The target is a DNA-binding transcriptional regulator of the MarR family, from Alphaproteobacteria; the chain shown may be one domain of it.

Target sequence: MSTNGTRSPRTGLVMVDSQALRLSQAIARYQTRQVVWLIEGLAARGFADLTPAHVAFVSVLDCDDNFASEVARRLNLSRQAVHKTVRELSALGYIETLENKAKRNSRIIQITEHGEELIAQARQMYAELDREMQAKLGASEIDKIIAFLDEEKEEQG

Starting binder, a minibinder: SKLEKFLRFVKQFLLEILEFIKSLIKLTKELKEKKKELKEAKKSGDKKKTKETQKEIAEIKEDIKDSKEDLQNSIAELIQEILDFIKSQ

A model of the two together, with the target as the first chain:
Amino acid sequence: MSTNGTRSPRTGLVMVDSQALRLSQAIARYQTRQVVWLIEGLAARGFADLTPAHVAFVSVLDCDDNFASEVARRLNLSRQAVHKTVRELSALGYIETLENKAKRNSRIIQITEHGEELIAQARQMYAELDREMQAKLGASEIDKIIAFLDEEKEEQG
Amino acid sequence: SKLEKFLRFVKQFLLEILEFIKSLIKLTKELKEKKKELKEAKKSGDKKKTKETQKEIAEIKEDIKDSKEDLQNSIAELIQEILDFIKSQ
Repeated sequence: MSTNGTRSPRTGLVMVDSQALRLSQAIARYQTRQVVWLIEGLAARGFADLTPAHVAFVSVLDCDDNFASEVARRLNLSRQAVHKTVRELSALGYIETLENKAKRNSRIIQITEHGEELIAQARQMYAELDREMQAKLGASEIDKIIAFLDEEKEEQG
Repeated sequence: SKLEKFLRFVKQFLLEILEFIKSLIKLTKELKEKKKELKEAKKSGDKKKTKETQKEIAEIKEDIKDSKEDLQNSIAELIQEILDFIKSQ
């Protein structure tokens, strides 16, 4: 267990150990494993050919109208990346697009019935994960973690 | 089937290409109309209207540029998808 960090023999700089850094790295690794777990589980349920980009894209869609420009902003995607992902998800049958008559050069994204089935299965998988996590950590500890992470999202730029 | 998946992708490319063409036609018409508005605003000496119309023209030109790029990219990607399908046969 290191509380001081590691000193670089070349520069003399101290590479400080940090629980916050370890947590950040652990969250990143966990998120990566979770996306793979979700894609594989959805494929087993008949929703094949999904990619991490598809998962990220669908995860920010609402059940109502979604504006392509806002999805691009939320995911930090180029216009071309949004067009590609929309085309792929449309070809798979999970979304469709409509002309936005209120704003020039804008598209509305809607989730199809088949896309709602995909989301419902994804939610079932998360409900199964909830039971496992609650058994290991306890529901109140999970809520504390969520509350802590959500505090870091407020309006700090 | 493999052919059915291919045809679904081609359909989506064609719908996308048609939407970009429709957008370009609409934007070009709007650009022409706004350029007429600019001439009128300059003629009347309305500096506020002139500035606002210039800004709108710049936005339309940028939208036209974006639609041309999207059209070109969609056509190129469709061609590549067709070549990949032929190669896989």

Every structure and every effect on binding described here is computed by a structure prediction model, and none has been measured in a laboratory.

## Mutant 1: E19W and S67N

If the mutant carrying E19W and S67N were made, would it lose its grip on the target?

Prediction: No, its grip would tighten, and by a large margin. Glu19, in the binder's first helix, has no steady partner on the target. Trp19 packs against the target's Asn105, Ser106 and Arg107. In the second helix, Ser67 hydrogen-bonds to the target's Asn105, and Asn67 keeps that bond. Binder residues Gln12 and Glu16 also come to pack on the target's Arg87. A broad aromatic ring filling an idle position probably helps, though the two changes arrive together and neither can be credited alone. This mutant becomes the running best.

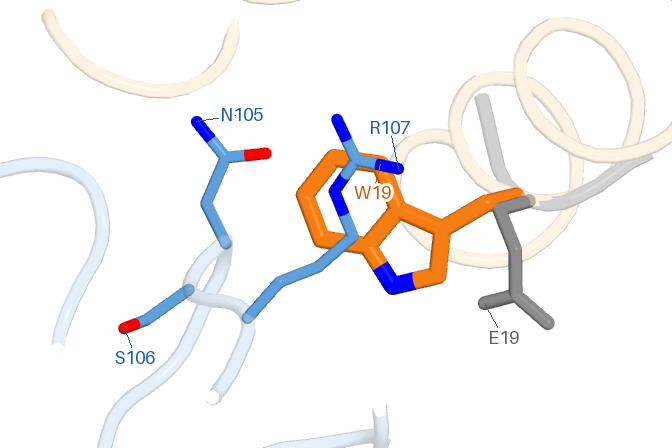
E19W on the binder beside the target's Asn105, Ser106 and Arg107, with the old side chain gray, the new one orange and the target's residues blue. Each close-up shows one of several predicted models, with close polar atoms joined by dashes; the discussion ignores those that don't recur across predictions.

## Mutant 2: E40K and D66N

Pick the right word for the binding of the mutant with E40K and D66N: stronger or weaker?

Prediction: Neither; about equal. Residue 40, late in the first helix, touches nothing steadily on the target as either glutamate or lysine. Asp66, in the second helix, packs on the target's Arg79 and forms a salt bridge with it. Asn66 still packs there but has a hydrogen bond in place of the salt bridge. The polar contact that remains may be enough to offset the lost charge. The running best stays as it is.

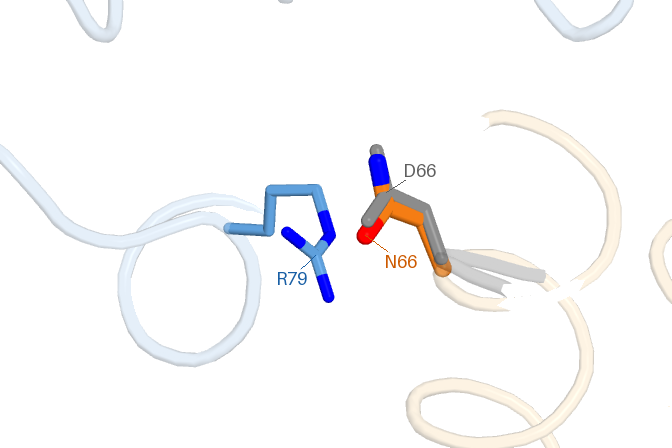
D66N on the binder, drawn with the target's Arg79.

## Mutant 3: F13L and L27F

Are F13L and L27F, taken together, a neutral change as far as binding goes?

Prediction: Yes, neutral. Both positions lie in the first helix. Leu13 packs on the target's Arg87 as Phe13 does, and Phe27 packs on the target's Arg104 and Asn105 as Leu27 does. Around them the contacts shift: the binder's Asp63 gains a salt bridge with Arg104, while Ser23 loses its hydrogen bond to Asn105, and Glu16 and Trp19 each give up some packing. One greasy side chain seems able to stand in for another here, at least as a pair. The running best is unchanged.

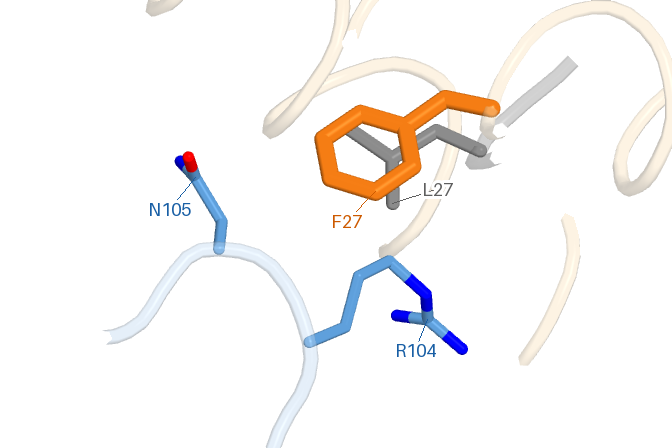
L27F on the binder, drawn with the target's Arg104 and Asn105.

## Mutant 4: D63N and N67L

What happens to binding of the target when the binder carries D63N and N67L?

Prediction: Binding probably deteriorates. Both residues sit in the second helix, facing the target's Asn105. Asp63 packs on it, whereas Asn63 hardly reaches it. Asn67 hydrogen-bonds to it, whereas Leu67 can only pack. The binder's Ser23 loses its hydrogen bond to the same residue. Leucine has no polar group to satisfy a polar asparagine, which plausibly contributes, but the pair doesn't show which change costs more. The running best is kept.

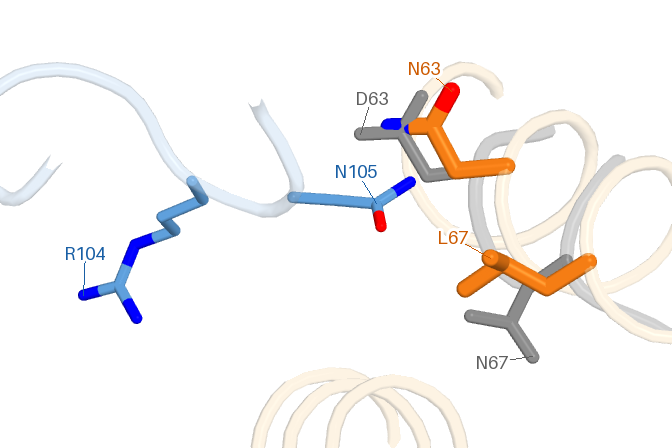
D63N and N67L on the binder, drawn with the target's Arg104 and Asn105.

## Mutant 5: Q12D and E16Q

Does the mutant with Q12D and E16Q hold on to the target more tightly?

Prediction: Seemingly not; its grip loosens, and by a large margin. In the running best, both residues work from the first helix. Gln12 packs on the target's Arg87, Ser90 and Ala91; Glu16 packs on Arg87 and forms salt bridges with Arg87 and Arg107. The mutant's placement on the target is too uncertain to read any new contacts. Losing the negative charge of Glu16 beside two arginines is a likely part of the cost, but Q12D may share the blame. The running best stays.

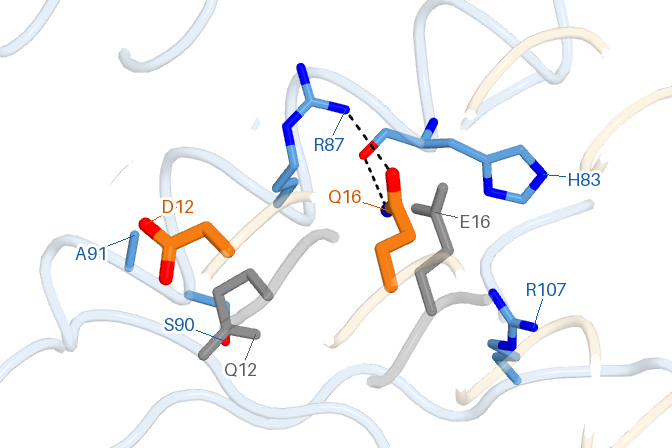
Q12D and E16Q on the binder, drawn with the target's His83, Arg87, Ser90, Ala91 and Arg107.

## Mutant 6: E69L and E77L

Are E69L and E77L tolerated together without loss of affinity?

Prediction: No, affinity is lost. These second-helix glutamates each form a salt bridge, Glu69 with the target's Arg79 and Glu77 with the target's Arg87. Leu69 finds no steady partner, and Leu77 makes only slight contact with Arg87. The binder's Asp70 also stops packing on Arg79. Leucine cannot pair with a positive charge, so the loss is reasonable, but this mutant alone doesn't divide it between the two positions. The running best remains.

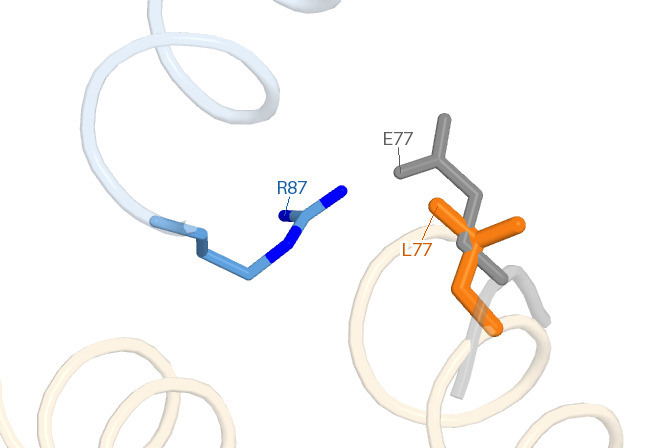
E77L on the binder, drawn with the target's Arg87.

## Mutant 7: E77L

If the E77L mutant were made, would it lose its grip on the target?

Prediction: No, its grip stays about the same. Here the change at position 77 stands alone. The salt bridge between Glu77 and the target's Arg87 goes, and Leu77 only grazes that arginine. The binder's Glu16 also engages Arg87, which may be why one missing partner matters little. Set beside the previous mutant, this result points to E69L, or to the two losses combined, as the source of that harm. The running best doesn't move.

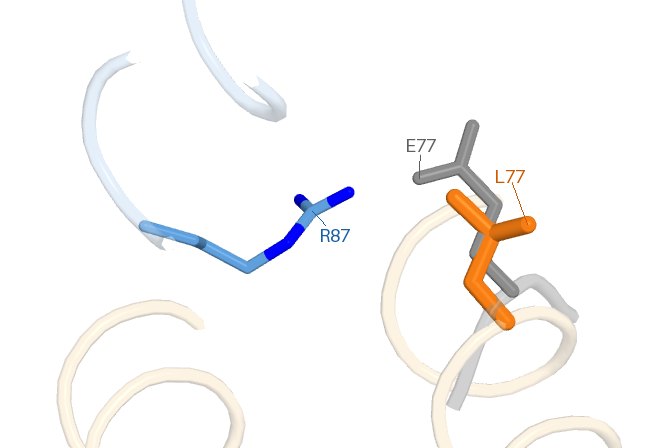
E77L, made alone on the binder, drawn with the target's Arg87.

## Mutant 8: E30D

Pick the right word for the E30D mutant's binding: stronger or weaker?

Prediction: Stronger, by a plain margin. Residue 30 lies in the first helix, and both Glu30 and the shorter Asp30 form a salt bridge with the target's Arg104. The binder's Lys34 now comes near Arg104 as well, and since both are positive, that should not help. The listed contacts therefore don't explain the gain; all they show is that the shorter acid still pairs with the arginine. This mutant becomes the running best.

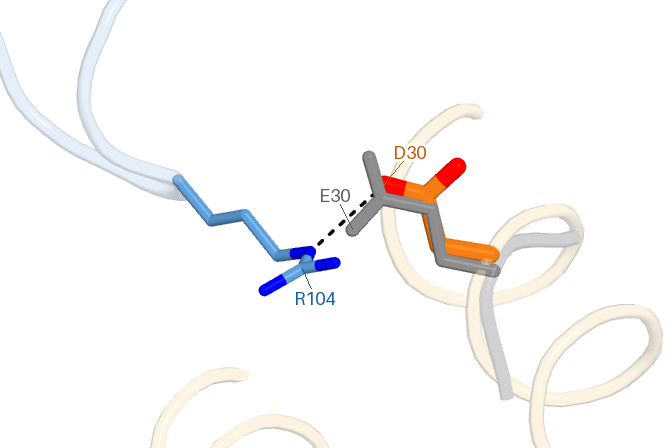
E30D on the binder, drawn with the target's Arg104.

## Mutant 9: N67R and D70T

Are N67R and D70T, taken together, a neutral change as far as binding goes?

Prediction: No, they're detrimental, and strongly so. Both are in the second helix. Asn67 hydrogen-bonds to the target's Asn105. Asp70 packs on the target's Arg79 and His83, with a salt bridge to the first and a hydrogen bond to the second. The mutant has no reliably predicted position on the target, so its own contacts can't be read. Adding a positive charge and removing a negative one on an arginine-rich surface is a probable cause, though the two effects aren't separated. The running best stays.

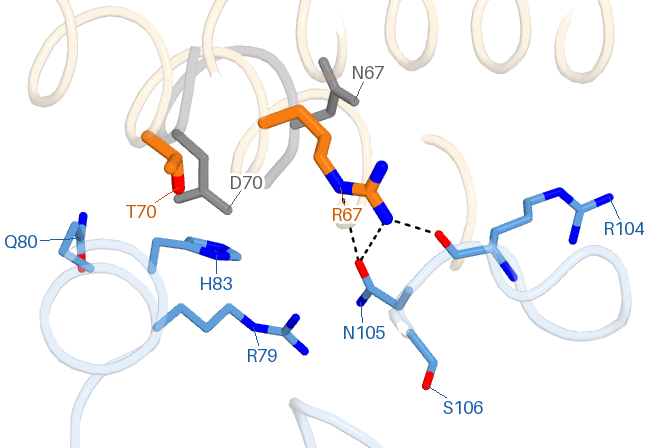
N67R and D70T on the binder, drawn with the target's Arg79, Gln80, His83, Arg104, Asn105 and Ser106.

## Mutant 10: I60Y

What happens to binding of the target when the binder carries I60Y?

Prediction: Binding probably deteriorates. Ile60, in the second helix, packs on the target's Arg104, and so does Tyr60. The surroundings change more: Asp30 loses its salt bridge with Arg104, while the binder's Glu59 and Asp63 gain one each, and Asp70 gains a hydrogen bond to the target's Gln80. On paper that looks like a fair trade, yet the prediction is worse. Tyrosine's greater bulk may disturb a fit that suits isoleucine. The running best is kept.

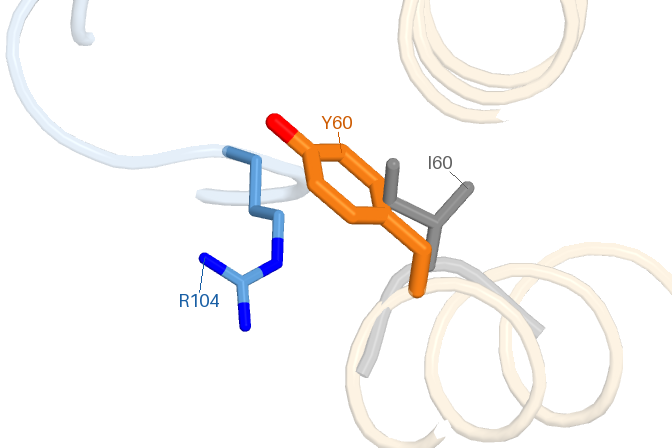
I60Y on the binder, drawn with the target's Arg104.

## Mutant 11: K5R and D70E

Does the mutant with K5R and D70E hold on to the target more tightly?

Prediction: Seemingly not; its grip loosens a great deal. Lys5, near the start of the first helix, forms a salt bridge with the target's Asp49, but Arg5 makes only a marginal contact there, despite having the same charge. In the second helix, Glu70 keeps every contact Asp70 makes with the target's Arg79 and His83. Its neighbor Glu69, however, loses its salt bridge with Arg79. The longer acid may crowd that neighbor, but K5R could equally carry much of the loss. The running best remains.

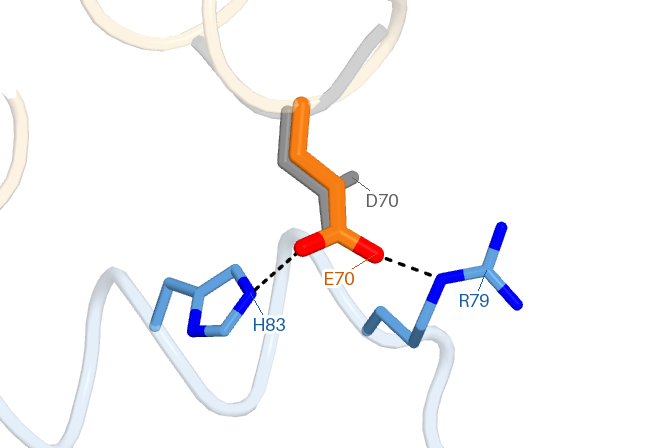
D70E on the binder, drawn with the target's Arg79 and His83.

## Mutant 12: K5T and E16S

Are K5T and E16S tolerated together without loss of affinity?

Prediction: No, much of the affinity is lost. Both changes shorten a charged side chain in the first helix. Thr5 has no steady contact where Lys5 forms a salt bridge with the target's Asp49. Ser16 scarcely meets the target's Arg87 and Arg107, with which Glu16 forms salt bridges. Small, uncharged side chains can't replace these pairings, which probably accounts for the drop, with the shares unknown. The running best doesn't change.

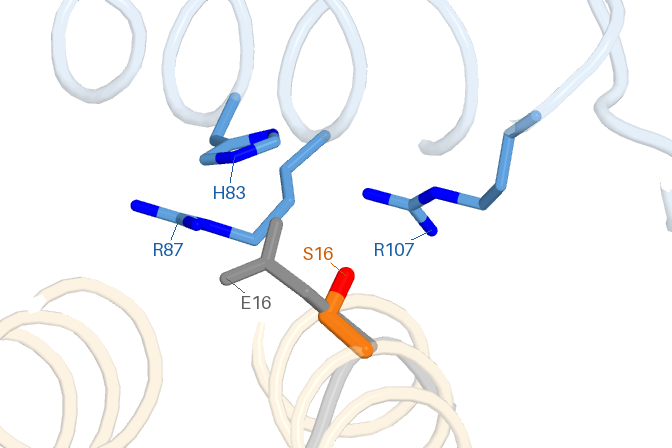
E16S on the binder, drawn with the target's His83, Arg87 and Arg107.

## Mutant 13: D30E and D70Y

If the mutant carrying D30E and D70Y were made, would it lose its grip on the target?

Prediction: Yes, its grip would loosen considerably. D30E restores the starting residue in the first helix, and its salt bridge with the target's Arg104 persists. In the second helix, Tyr70 packs on the target's Arg79, Gln80 and His83, but the salt bridge and hydrogen bond made by Asp70 are gone. Packing from the first helix weakens too, at Phe9 and Glu16. An aromatic ring adds surface but can't supply the missing negative charge, a likely factor alongside D30E. The running best stays.

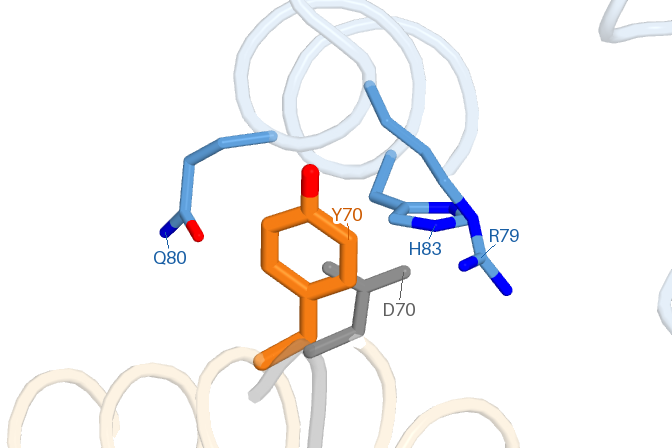
D70Y on the binder, drawn with the target's Arg79, Gln80 and His83.

## Mutant 14: L27F and E69P

Pick the right word for the binding of the mutant with L27F and E69P: stronger or weaker?

Prediction: Weaker, by a large margin. Leu27 in the first helix packs on the target's Arg104 and Asn105, and Glu69 in the second forms a salt bridge with the target's Arg79. The mutant can't be placed on the target with any certainty. Proline disrupts helices and carries no charge, so E69P is the likelier culprit, especially as L27F is tolerated alongside F13L in an earlier mutant. That remains an inference, because E69P is never tried alone. The running best is unchanged.

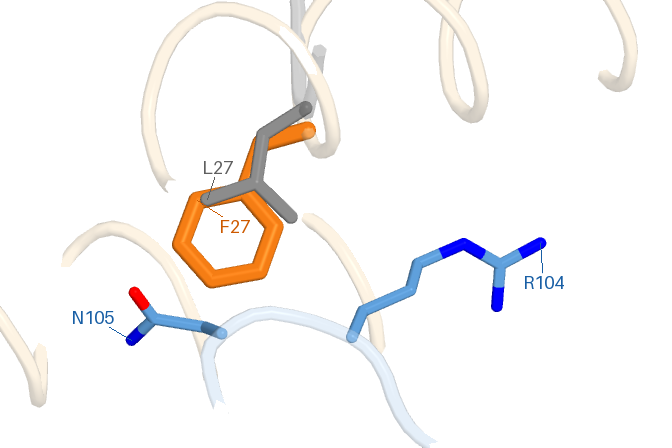
L27F on the binder, laid onto the earlier design's pose and drawn with the target's Arg104 and Asn105.

## Mutant 15: S74A

Is S74A a neutral change as far as binding goes?

Prediction: Yes, neutral. Ser74, in the second helix, sits at the margin of the interface and has only a glancing contact with the target's Arg87. Ala74 has the same. Removing one small hydroxyl group where little contact exists would be expected to matter little. The running best stays as it is.

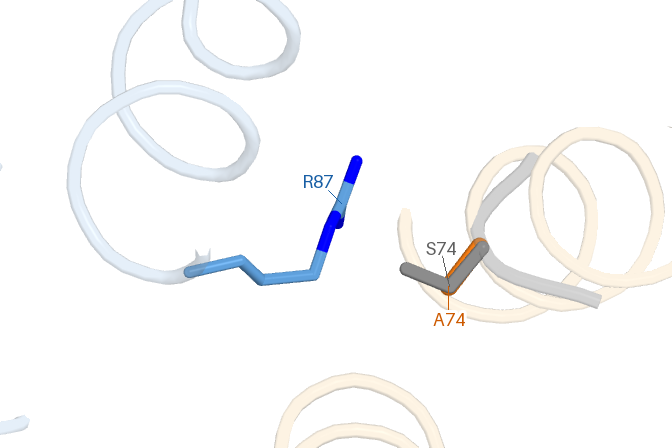
S74A on the binder, drawn with the target's Arg87.

## Mutant 16: F9L and L15K

What happens to binding of the target when the binder carries F9L and L15K?

Prediction: Binding probably improves, by a plain margin. Both positions are in the first helix. Phe9 packs on the target's Glu88; the smaller Leu9 packs on Glu88 and also on Arg87 and Ala91. Residue 15 has no steady contact with the target as either leucine or lysine. The wider packing of Leu9 is a plausible source of the gain, but L15K comes with it and can't be ruled out. This mutant becomes the running best.

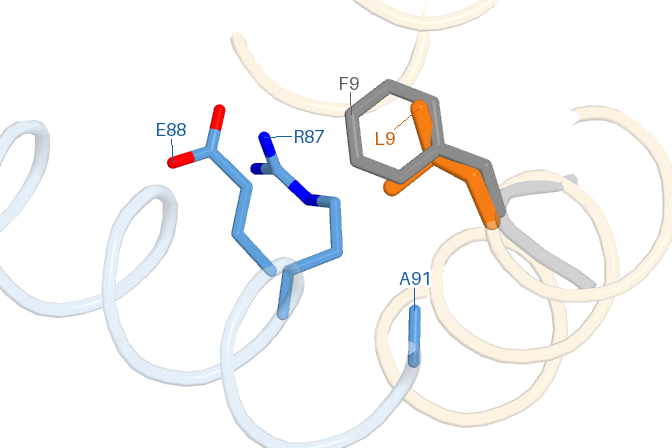
F9L on the binder, drawn with the target's Arg87, Glu88 and Ala91.

## Mutant 17: Q12E and D66N

Does the mutant with Q12E and D66N hold on to the target more tightly?

Prediction: Seemingly not; its grip stays similar. Glu12, in the first helix, packs on the target's Arg87, Ser90 and Ala91 just as Gln12 does. In the second helix, Asn66 again exchanges a salt bridge with the target's Arg79 for a hydrogen bond, and keeps its packing. The near-identical shapes of these side chains probably explain why so little shifts. The running best is kept.

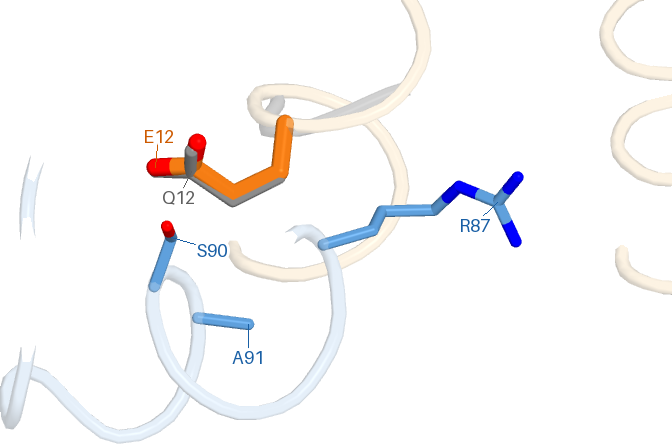
Q12E on the binder, drawn with the target's Arg87, Ser90 and Ala91.

## The overall best

The overall best is the mutant with F9L and L15K, which also carries E19W, S67N and E30D from earlier. It is predicted to bind far better than the starting binder.

Final binder sequence: SKLEKFLRLVKQFLKEILWFIKSLIKLTKDLKEKKKELKEAKKSGDKKKTKETQKEIAEIKEDIKDNKEDLQNSIAELIQEILDFIKSQ

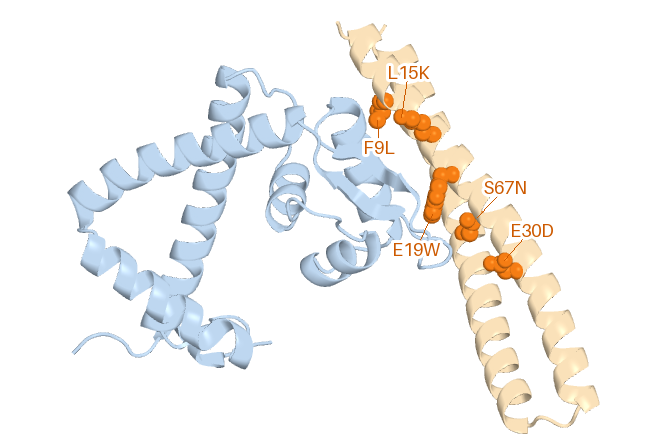
The whole final complex, with the target pale blue, the binder pale orange and the side chains that differ from the start shown as orange spheres.

## What does this target want from a binder?

The predictions favor acidic side chains facing the target's arginines. Asp70 stands out: threonine, glutamate and tyrosine there all come with large losses, though always beside a second change. Glu16, which faces Arg87, shows the same pattern with glutamine and serine. Glu69 is best kept, and proline there looks especially risky. Not every acid matters equally: E77L alone is neutral, and D66N is tolerated in both pairs that include it. At position 30, aspartate is favored over glutamate.

The target's Asp49 calls for the opposite charge, and Lys5 supplies it; arginine and threonine there both appear in much weaker mutants, again in company. Near Asn105, the predictions favor Trp19 for packing and Asn67 for a hydrogen bond, while leucine or arginine at 67 appears only in losing pairs.

Greasy contacts should fit rather than simply be large. Leu9 arrives with a gain, Ile60 is better than tyrosine, and positions 13 and 27 accept either leucine or phenylalanine when swapped together. What to avoid, then, is stripping acids from the arginine-facing surface, placing proline within the helix at 69, and assuming that a bigger side chain, or a longer list of contacts, means a better binder.